# Side-chain swaps in a nanobody against a pyocin immunity protein

The surface covered by the starting nanobody ran from the end of an acidic helix, through a short loop, and onto strands bearing exposed phenylalanines. It belonged to a pyocin S6 family toxin immunity protein from Pseudomonas helleri. All structures and binding effects described here came from calculation, and none from measurement.

Target sequence: MGDANRELWRGSISVLPLNKSEVTMRLRLTGFFPESTGDDRVKFKFFIDDSLQNSALAIMRWTHLEEALCGEQALTPDQAALFAKLLDEPQIIDLTLFIGCVS

Starting nanobody (VHH): EVQLVESGGGLVQPGGSLRLSCAASGREDGVVVYGWFRQAPGKGRELVASISDDASVTYYPDSVEGRFTISRDNAKRMVYLQMNSLRAEDTAVYYCAAEGLSPHGKPRWYWGQGTQVTVSS

Predicted structure:
Amino acid sequence: MGDANRELWRGSISVLPLNKSEVTMRLRLTGFFPESTGDDRVKFKFFIDDSLQNSALAIMRWTHLEEALCGEQALTPDQAALFAKLLDEPQIIDLTLFIGCVS
Amino acid sequence: EVQLVESGGGLVQPGGSLRLSCAASGREDGVVVYGWFRQAPGKGRELVASISDDASVTYYPDSVEGRFTISRDNAKRMVYLQMNSLRAEDTAVYYCAAEGLSPHGKPRWYWGQGTQVTVSS
């Protein structure tokens, strides 16, 4: 499952090279139900595009995108509220949220 | 899923260099970041270098910037850490690590066994 998605990103996307040379790394937000529910499936996934990138970095207090290479970071409640507003997704505040990178 | 085995640790004098190697095997699908962490006695584990899975972007904390270089050879499934200008405070167990998602789970780190680096006169 994730195997196919990753291969699509990495190997089959000839359109991305045609769209310009650039940093291909992007931020991604994921959300999960609390562990107590017993449901460990991804409930929310959002790829942060270029137009939102600076706002996302500011919420995390990061100055550079490569700081996301520190690994997936769990959002604090304040950060979760800010992302919920940024993305116009008020219901994600009830999820356990992580932000990380994809490339 | 992914298994990581470090090598190359040892004893070195201050100012010296070491190159650590990490062999990845098993399933690497879903891995988005490879990294090197270190843990000194009585301290928490800290990231010292990371690299995106396509090797296009790297990150270093200030404590090692300019001295350590991470690299990856995708064809050989190897991750390397070149450590130069070593100092006594670099003494630690160094761990190779990979982070990824599964379709049905929260992000997790996969760790190697660690290799000791000792910087001493």

Residues were numbered sequentially along each chain, without an antibody numbering scheme. Every swap was made in the binder, and each candidate was built on and compared with the parent, the best design up to that point.

## 1. Ile51→Leu/Tyr59→Ala

In CDR2, Ile51 grazed the target's Leu69, while Tyr59 lay across its helical Glu66, Glu67, Leu69 and Cys70. The pair of swaps weakened predicted binding and was dropped. No reliable pose emerged. Losing the broad aromatic ring was a plausible cause, though the two swaps were not separated.

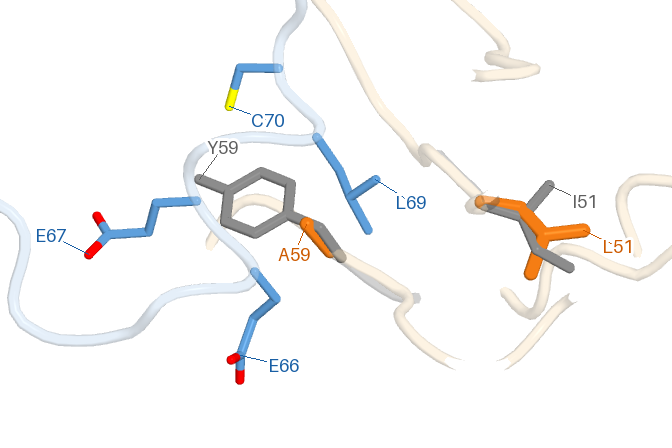
Ile51→Leu/Tyr59→Ala laid onto the parent's pose near target Glu66, Glu67, Leu69 and Cys70, with old side chains gray, new ones orange and target residues blue. Only one of the repeated predictions is pictured each time, with dashes for its possible hydrogen bonds; the text goes by what most predictions agree on, which may be fewer bonds.

## 2. Val33→Tyr

Val33 of CDR1 rested against the target's Leu69. After Val33→Tyr, predicted affinity was lower, and valine stayed. The variant could not be placed with confidence; a large ring may not have fitted where a compact side chain had met the leucine.

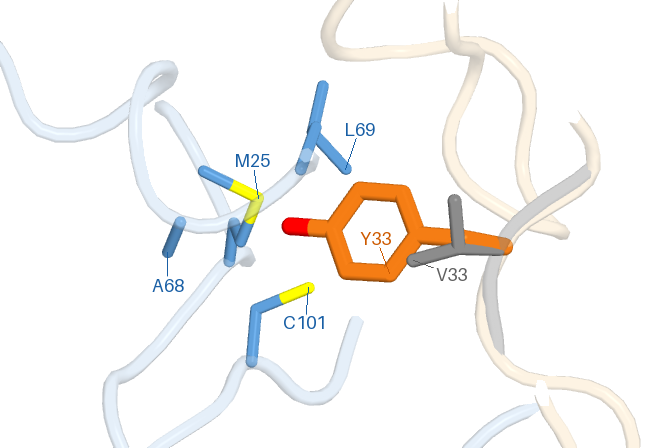
Val33→Tyr laid onto the parent's pose near target Met25, Leu69 and Cys101.

## 3. Gly30→Glu/Val57→Ile

Gly30 of CDR1 had no lasting target contact, whereas Val57 of CDR2 met the target's Met25, Glu66 and Leu69. Predicted binding by this variant trailed that of the parent, which was retained. Its pose was uncertain, leaving no contacts to show which swap was responsible.

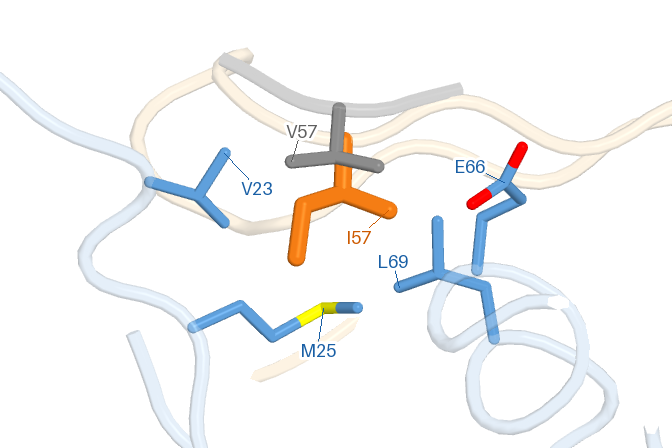
Val57→Ile laid onto the parent's pose near target Met25, Glu66 and Leu69.

## 4. Trp109→Asp

Trp109 of CDR3 covered the target's Gly71, just past the helix. Carrying Trp109→Asp, the modelled complex appeared less stable than the parent's, and the swap was discarded. No dependable pose was found. Glycine leaves backbone exposed for a flat ring to cover, a role that a short, charged aspartate probably could not fill.

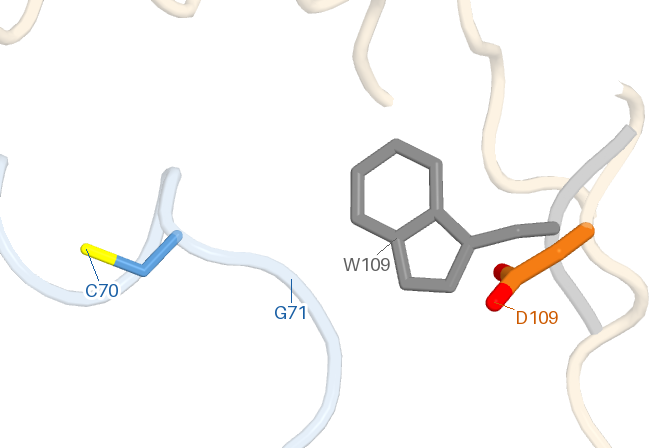
Trp109→Asp laid onto the parent's pose near target Cys70 and Gly71.

## 5. Val31→Ile/Lys106→Asn

Val31 of CDR1 made no consistent contact, and Lys106 of CDR3 lay against the target's Phe32 and Phe98. With these swaps, predicted binding worsened, so neither was kept. The pose was unresolved. Asparagine lacked lysine's reach and charge, which may have mattered, although a contribution from Ile31 could not be excluded.

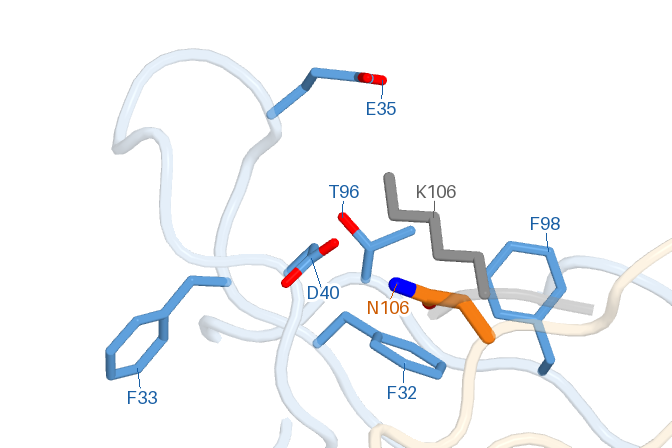
Lys106→Asn laid onto the parent's pose near target Phe32, Glu35, Asp40 and Phe98.

## 6. Ser50→Ala/Ser52→Phe

In CDR2, Ser50 touched the target's Leu69 and hydrogen-bonded to its backbone, while Ser52 only brushed the target's Leu69 and Ser103. The swaps weakened predicted binding and were abandoned. No credible pose resulted. Alanine could not supply the hydroxyl's bond, and phenylalanine may have crowded the site.

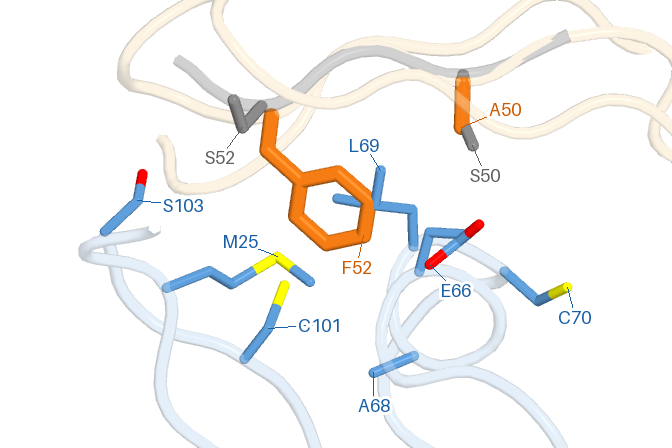
Ser50→Ala/Ser52→Phe laid onto the parent's pose near target Met25, Leu69 and Ser103.

## 7. Ser50→Phe/Pro107→Leu

Ser50 bonded to the backbone of the target's Leu69, and Pro107 of CDR3 sat among the target's Phe32, Glu72 and Phe98. After these swaps, predicted affinity was lower, and the parent stood. The placement was unreliable. Loss of either the serine hydroxyl or proline's restraint on the loop could have been responsible.

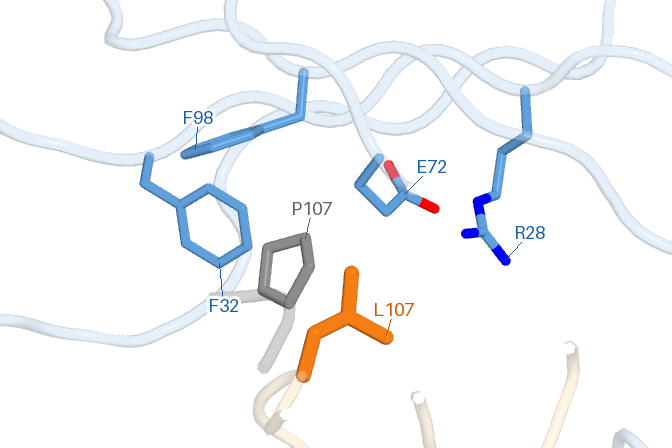
Pro107→Leu laid onto the parent's pose near target Phe32, Glu72 and Phe98.

## 8. Ser52→Asn

Ser52 lay at the limit of contact with the target's Leu69 and Ser103. Predicted binding by the Ser52→Asn variant far surpassed that of the parent, and it became the new parent. Asn52 pressed against the target's Met25 and hydrogen-bonded to its terminal Ser103. The binder's Asp54 also reached target Ser103, and its Leu101 met target Phe32. The amide apparently spanned a gap too wide for serine, with less bulk than phenylalanine.

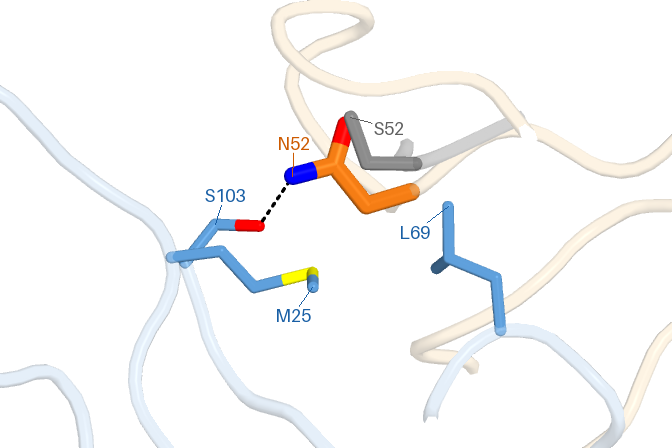
Ser52→Asn with target Met25, Leu69 and Ser103.

## 9. Tyr59→Ile

Tyr59 spanned the target's Glu66, Glu67, Leu69 and Cys70. Carrying Tyr59→Ile, the modelled complex appeared much less stable than the parent's, so tyrosine remained. No trustworthy pose was obtained. This single swap suggested that hydrophobicity was not enough, and that the helix favored tyrosine's broad ring, perhaps with its polar tip.

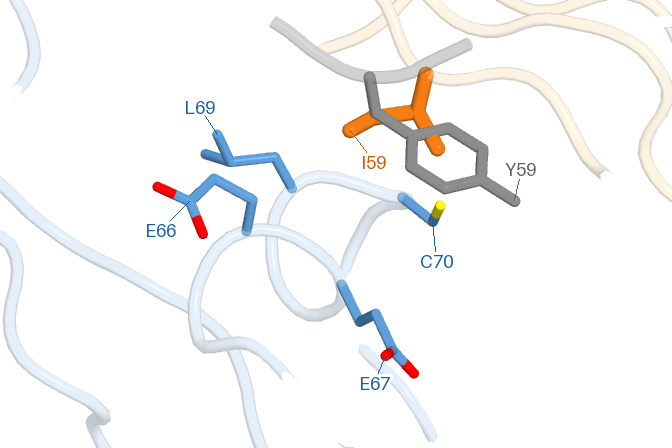
Tyr59→Ile with target Glu66, Glu67, Leu69 and Cys70.

## 10. Val57→Tyr/Lys106→Arg

Val57 touched the target's Met25, Glu66 and Leu69, and Lys106 its Phe32 and Phe98. Here predicted binding improved, and both swaps were carried forward.

Tyr57 kept contact with target Met25 and Glu66. Arg106 lay along target Phe32 and Glu35, hydrogen-bonded to the backbone of Phe33 and formed a salt bridge with Asp40. The binder's Asp54 and Leu101 lost their recently acquired contacts. Arginine's flat, hydrogen-bonding cation seemed well matched to this aromatic and acidic patch, but its effect was not isolated from that of Tyr57.

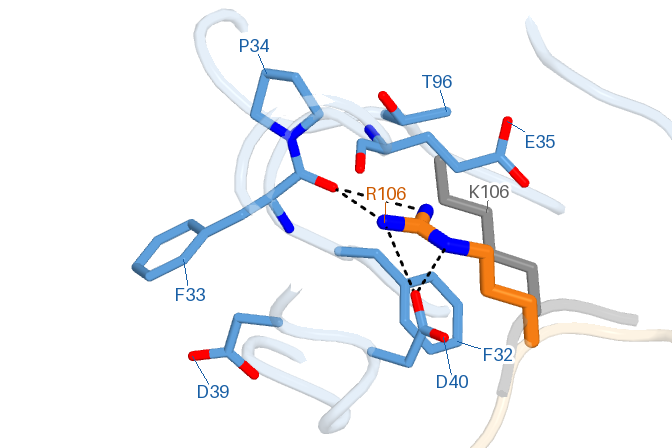
Lys106→Arg with target Phe32, Phe33, Glu35 and Asp40.

## 11. Thr58→Lys/Glu99→Leu

Thr58 of CDR2 skimmed the target's Glu66 and Leu69. Glu99 of CDR3 touched the target's Gly71 and Glu72, bonding to the latter's backbone despite their like charges. The swaps greatly weakened predicted binding and were rejected.

Lys58 found no stable partner, while Leu99 still met target Gly71 and Glu72. The binder shifted: its Ser102 and His104 reached target Asp40, and its Tyr57 met target Leu69, but its Val33 and Ser50 lost that leucine. Their release probably outweighed any relief of repulsion.

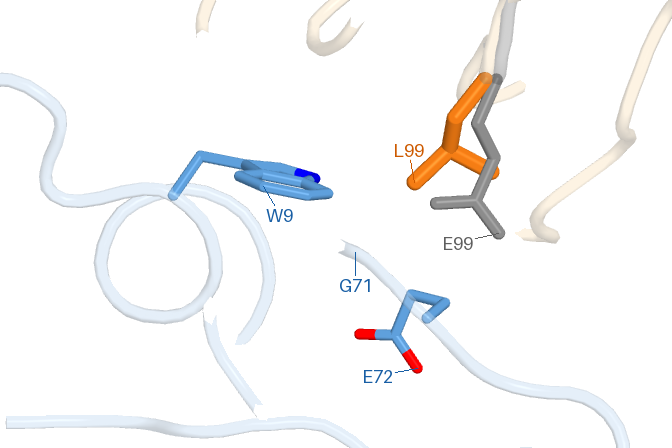
Glu99→Leu with target Trp9, Gly71 and Glu72, the parent laid onto the new pose.

## 12. Val32→Ala/Glu99→Thr

Val32 of CDR1 scarcely reached the target's Cys101, and Glu99 still lay near the like charge of target Glu72. After these swaps, predicted affinity was higher, and the candidate became the parent.

Ala32 settled against target Cys101, while Thr99 merely grazed target Gly71. The binder's Tyr57 gained target Leu65, and its Arg106 bonded to the backbone of target Asp39. Smaller side chains may have allowed a closer fit with less repulsion, although neither swap could be credited alone.

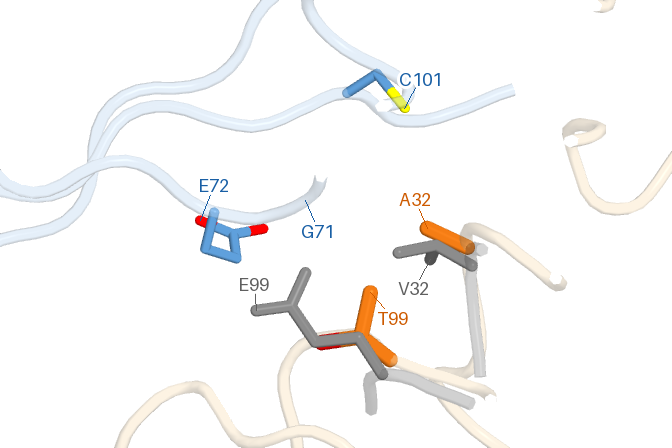
Val32→Ala/Glu99→Thr with target Gly71, Glu72 and Cys101.

## 13. Ala32→Gly/Thr99→Ser

Ala32 rested on the target's Cys101, and Thr99 lightly touched its Gly71. Predicted binding by this variant fell far behind that of the parent, which was kept. The pose moved, Gly32 nearly lost target Cys101, and Ser99 bonded to the backbone of target Glu72. Each swap removed a methyl group, so poorer packing or looser loops may have outweighed the new bond.

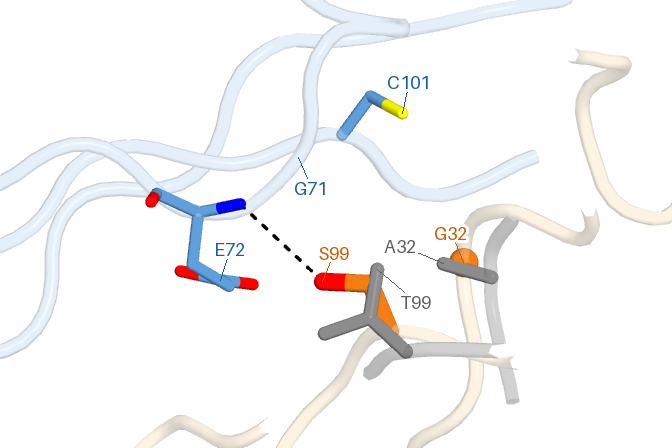
Ala32→Gly/Thr99→Ser with target Gly71, Glu72 and Cys101.

## 14. Ser56→Ile

Ser56 of CDR2 had no persistent partner on the target. Carrying Ser56→Ile, the modelled complex appeared about as stable as the parent's, and the swap was not adopted. Ile56 met target Val23, and the binder's Asp54 regained target Ser103. These contacts were perhaps too peripheral to matter.

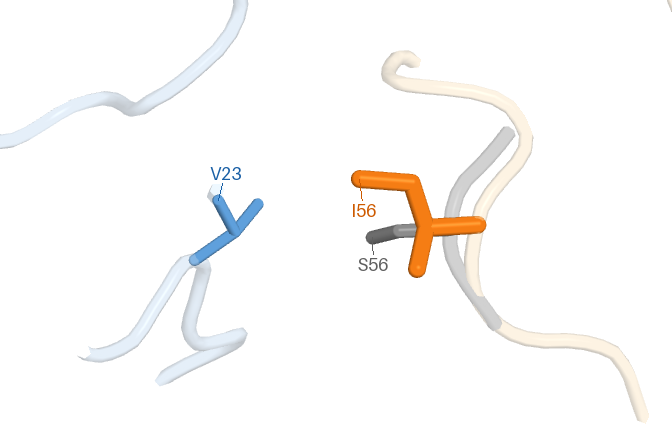
Ser56→Ile with target Val23.

## 15. Thr99→Ile/His104→Ser

In CDR3, Thr99 and His104 made only glancing contact with the target's Gly71 and Asp40, respectively. With these swaps, predicted binding worsened sharply, and both were discarded. No convincing pose remained. The faint original contacts did not explain so large a loss.

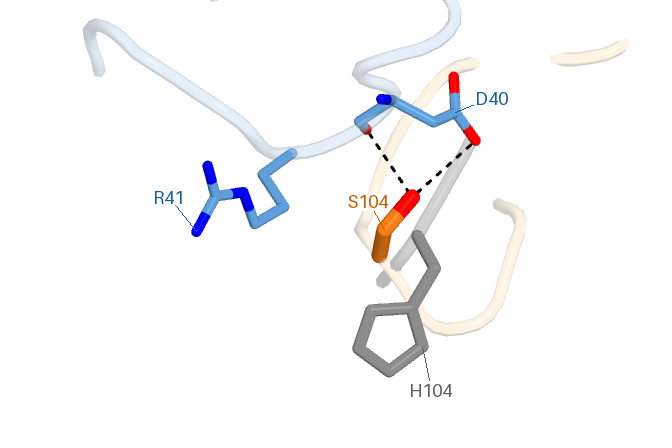
His104→Ser with target Asp40 and Arg41.

## 16. Tyr59→Val/Pro107→Met

Tyr59 covered the end of the target's helix, and Pro107 nestled among target Phe32, Glu72 and Phe98. The swaps greatly weakened predicted binding, leaving the parent in place. The variant had no well-defined pose. Given candidate 9, losing tyrosine might have sufficed, so the cost of replacing proline remained uncertain.

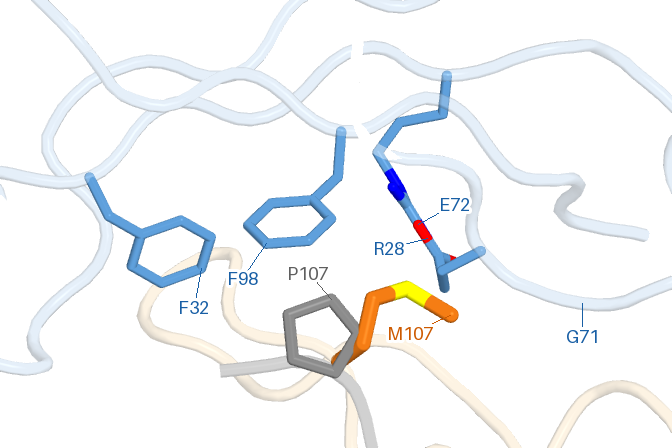
Pro107→Met laid onto the parent's pose near target Phe32, Glu72 and Phe98.

## 17. Val33→Asn/Ser50→Ile

Val33 and Ser50 both touched the target's Leu69, the serine also bonding to its backbone. After these swaps, predicted affinity was much lower, and neither was retained.

In a displaced pose, Asn33 bonded to the backbone of target Cys70, and Ile50 leaned on the same residue. The binder's Ala32 and Asn52 lost their partners. New contacts, including a salt bridge from binder Arg108 to target Glu35, apparently could not compensate for the altered hold on the helix.

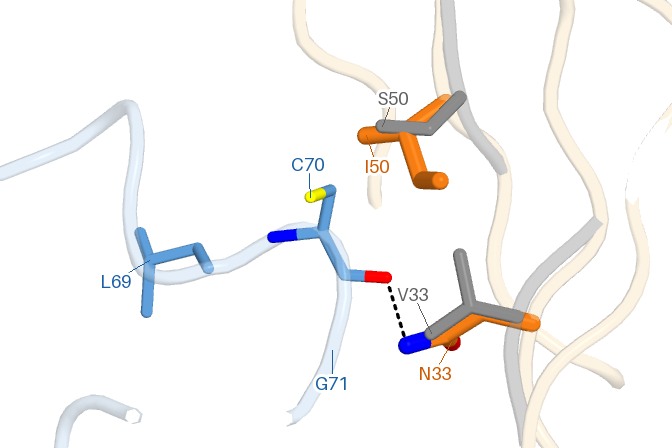
Val33→Asn/Ser50→Ile with target Leu69, Cys70 and Gly71, the parent laid onto the new pose.

## 18. Asn52→Ser/Thr99→Leu

Asn52 engaged the target's Met25 and Ser103, while Thr99 brushed its Gly71. Predicted binding by this variant trailed the parent's by a wide margin, and it was set aside.

Ser52 held no lasting contact, and Leu99 met target Glu72. The binder shifted, gaining contacts at target Asp40 and Arg41 but losing those from binder Ala32 to target Cys101 and binder Asp53 to target Ser103. Undoing candidate 8 probably contributed, though leucine at 99 had also accompanied a shift in candidate 11.

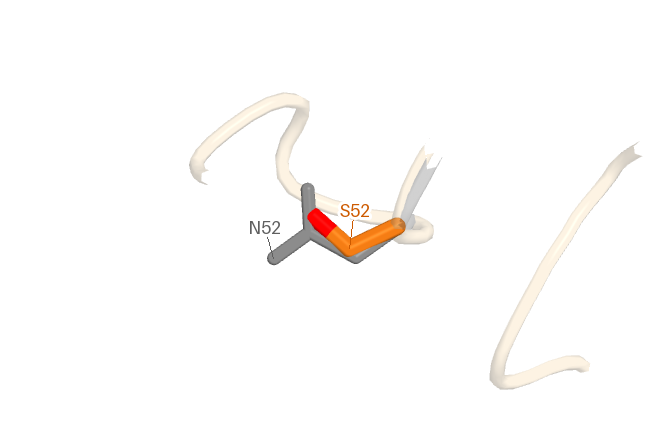
Asn52→Ser with the parent laid onto the new pose and no target residue near enough to draw.

## 19. Ala32→Tyr/Gly105→Tyr

Ala32 sat against the target's Cys101, and Gly105 of CDR3 just reached its Phe32 and Asp40. Carrying both tyrosines, the modelled complex appeared far less stable than the parent's, which was retained.

Tyr32 touched target Cys101 and hydrogen-bonded to target Glu72, while Tyr105 met target Asp40 and Arg41. Backbone bonds formed nearby, although binder Arg106 lost its bond to target Asp39. The largely expanded contacts did not explain the result; crowding or loop strain was possible.

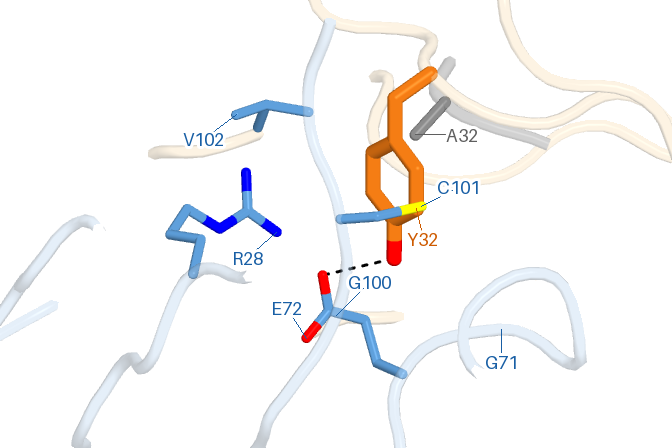
Ala32→Tyr with target Arg28, Glu72 and Cys101.

## The resulting design

The best design was candidate 12, which carried Val32→Ala/Ser52→Asn/Val57→Tyr/Glu99→Thr/Lys106→Arg. It had a confidently modelled interface and was predicted to bind far better than the starting nanobody.

Final sequence: EVQLVESGGGLVQPGGSLRLSCAASGREDGVAVYGWFRQAPGKGRELVASINDDASYTYYPDSVEGRFTISRDNAKRMVYLQMNSLRAEDTAVYYCAATGLSPHGRPRWYWGQGTQVTVSS

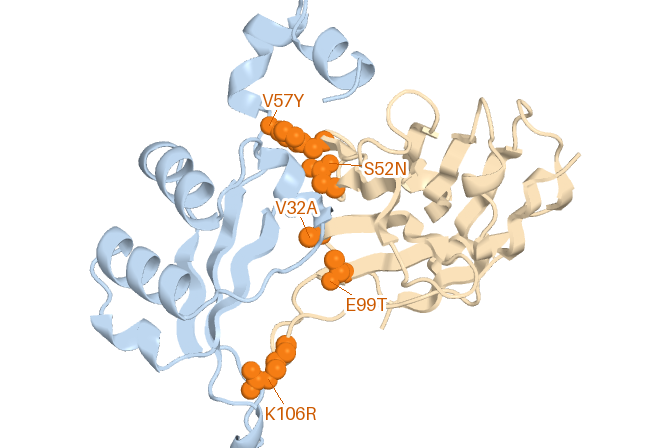
The whole final complex, with the target pale blue, the binder pale orange and side chains that differ from the start as orange spheres.

## What the predictions favored

At the target's helix end, around Leu69 and Cys70, the predictions favored a compact hydrophobic residue at binder position 33, a small hydrogen-bond donor at 50 and tyrosine at 59. Framework Leu47, never varied, also touched there, and the ring of binder Trp109 covered the adjacent target Gly71. Near target Met25 and Ser103, they favored an amide at binder position 52, beside the bond from binder Asp53.

On the target's aromatic patch and neighboring acidic residues, the preferred design placed arginine at 106 and proline at 107. It also had tyrosine at 57, alanine at 32 against target Cys101, and small, neutral threonine at 99 near target Glu72. The evidence for each of these came only from paired swaps.

The predictions disfavored aliphatic residues at 59, a large ring at 33 and an acid at 109. Candidates that lost the hydroxyl at 50, carried leucine, isoleucine or serine at 99, or had glycine or tyrosine at 32 also fared worse, always alongside another swap. Extra contacts around target Asp40 brought no predicted gain when the hold on Leu69 slipped.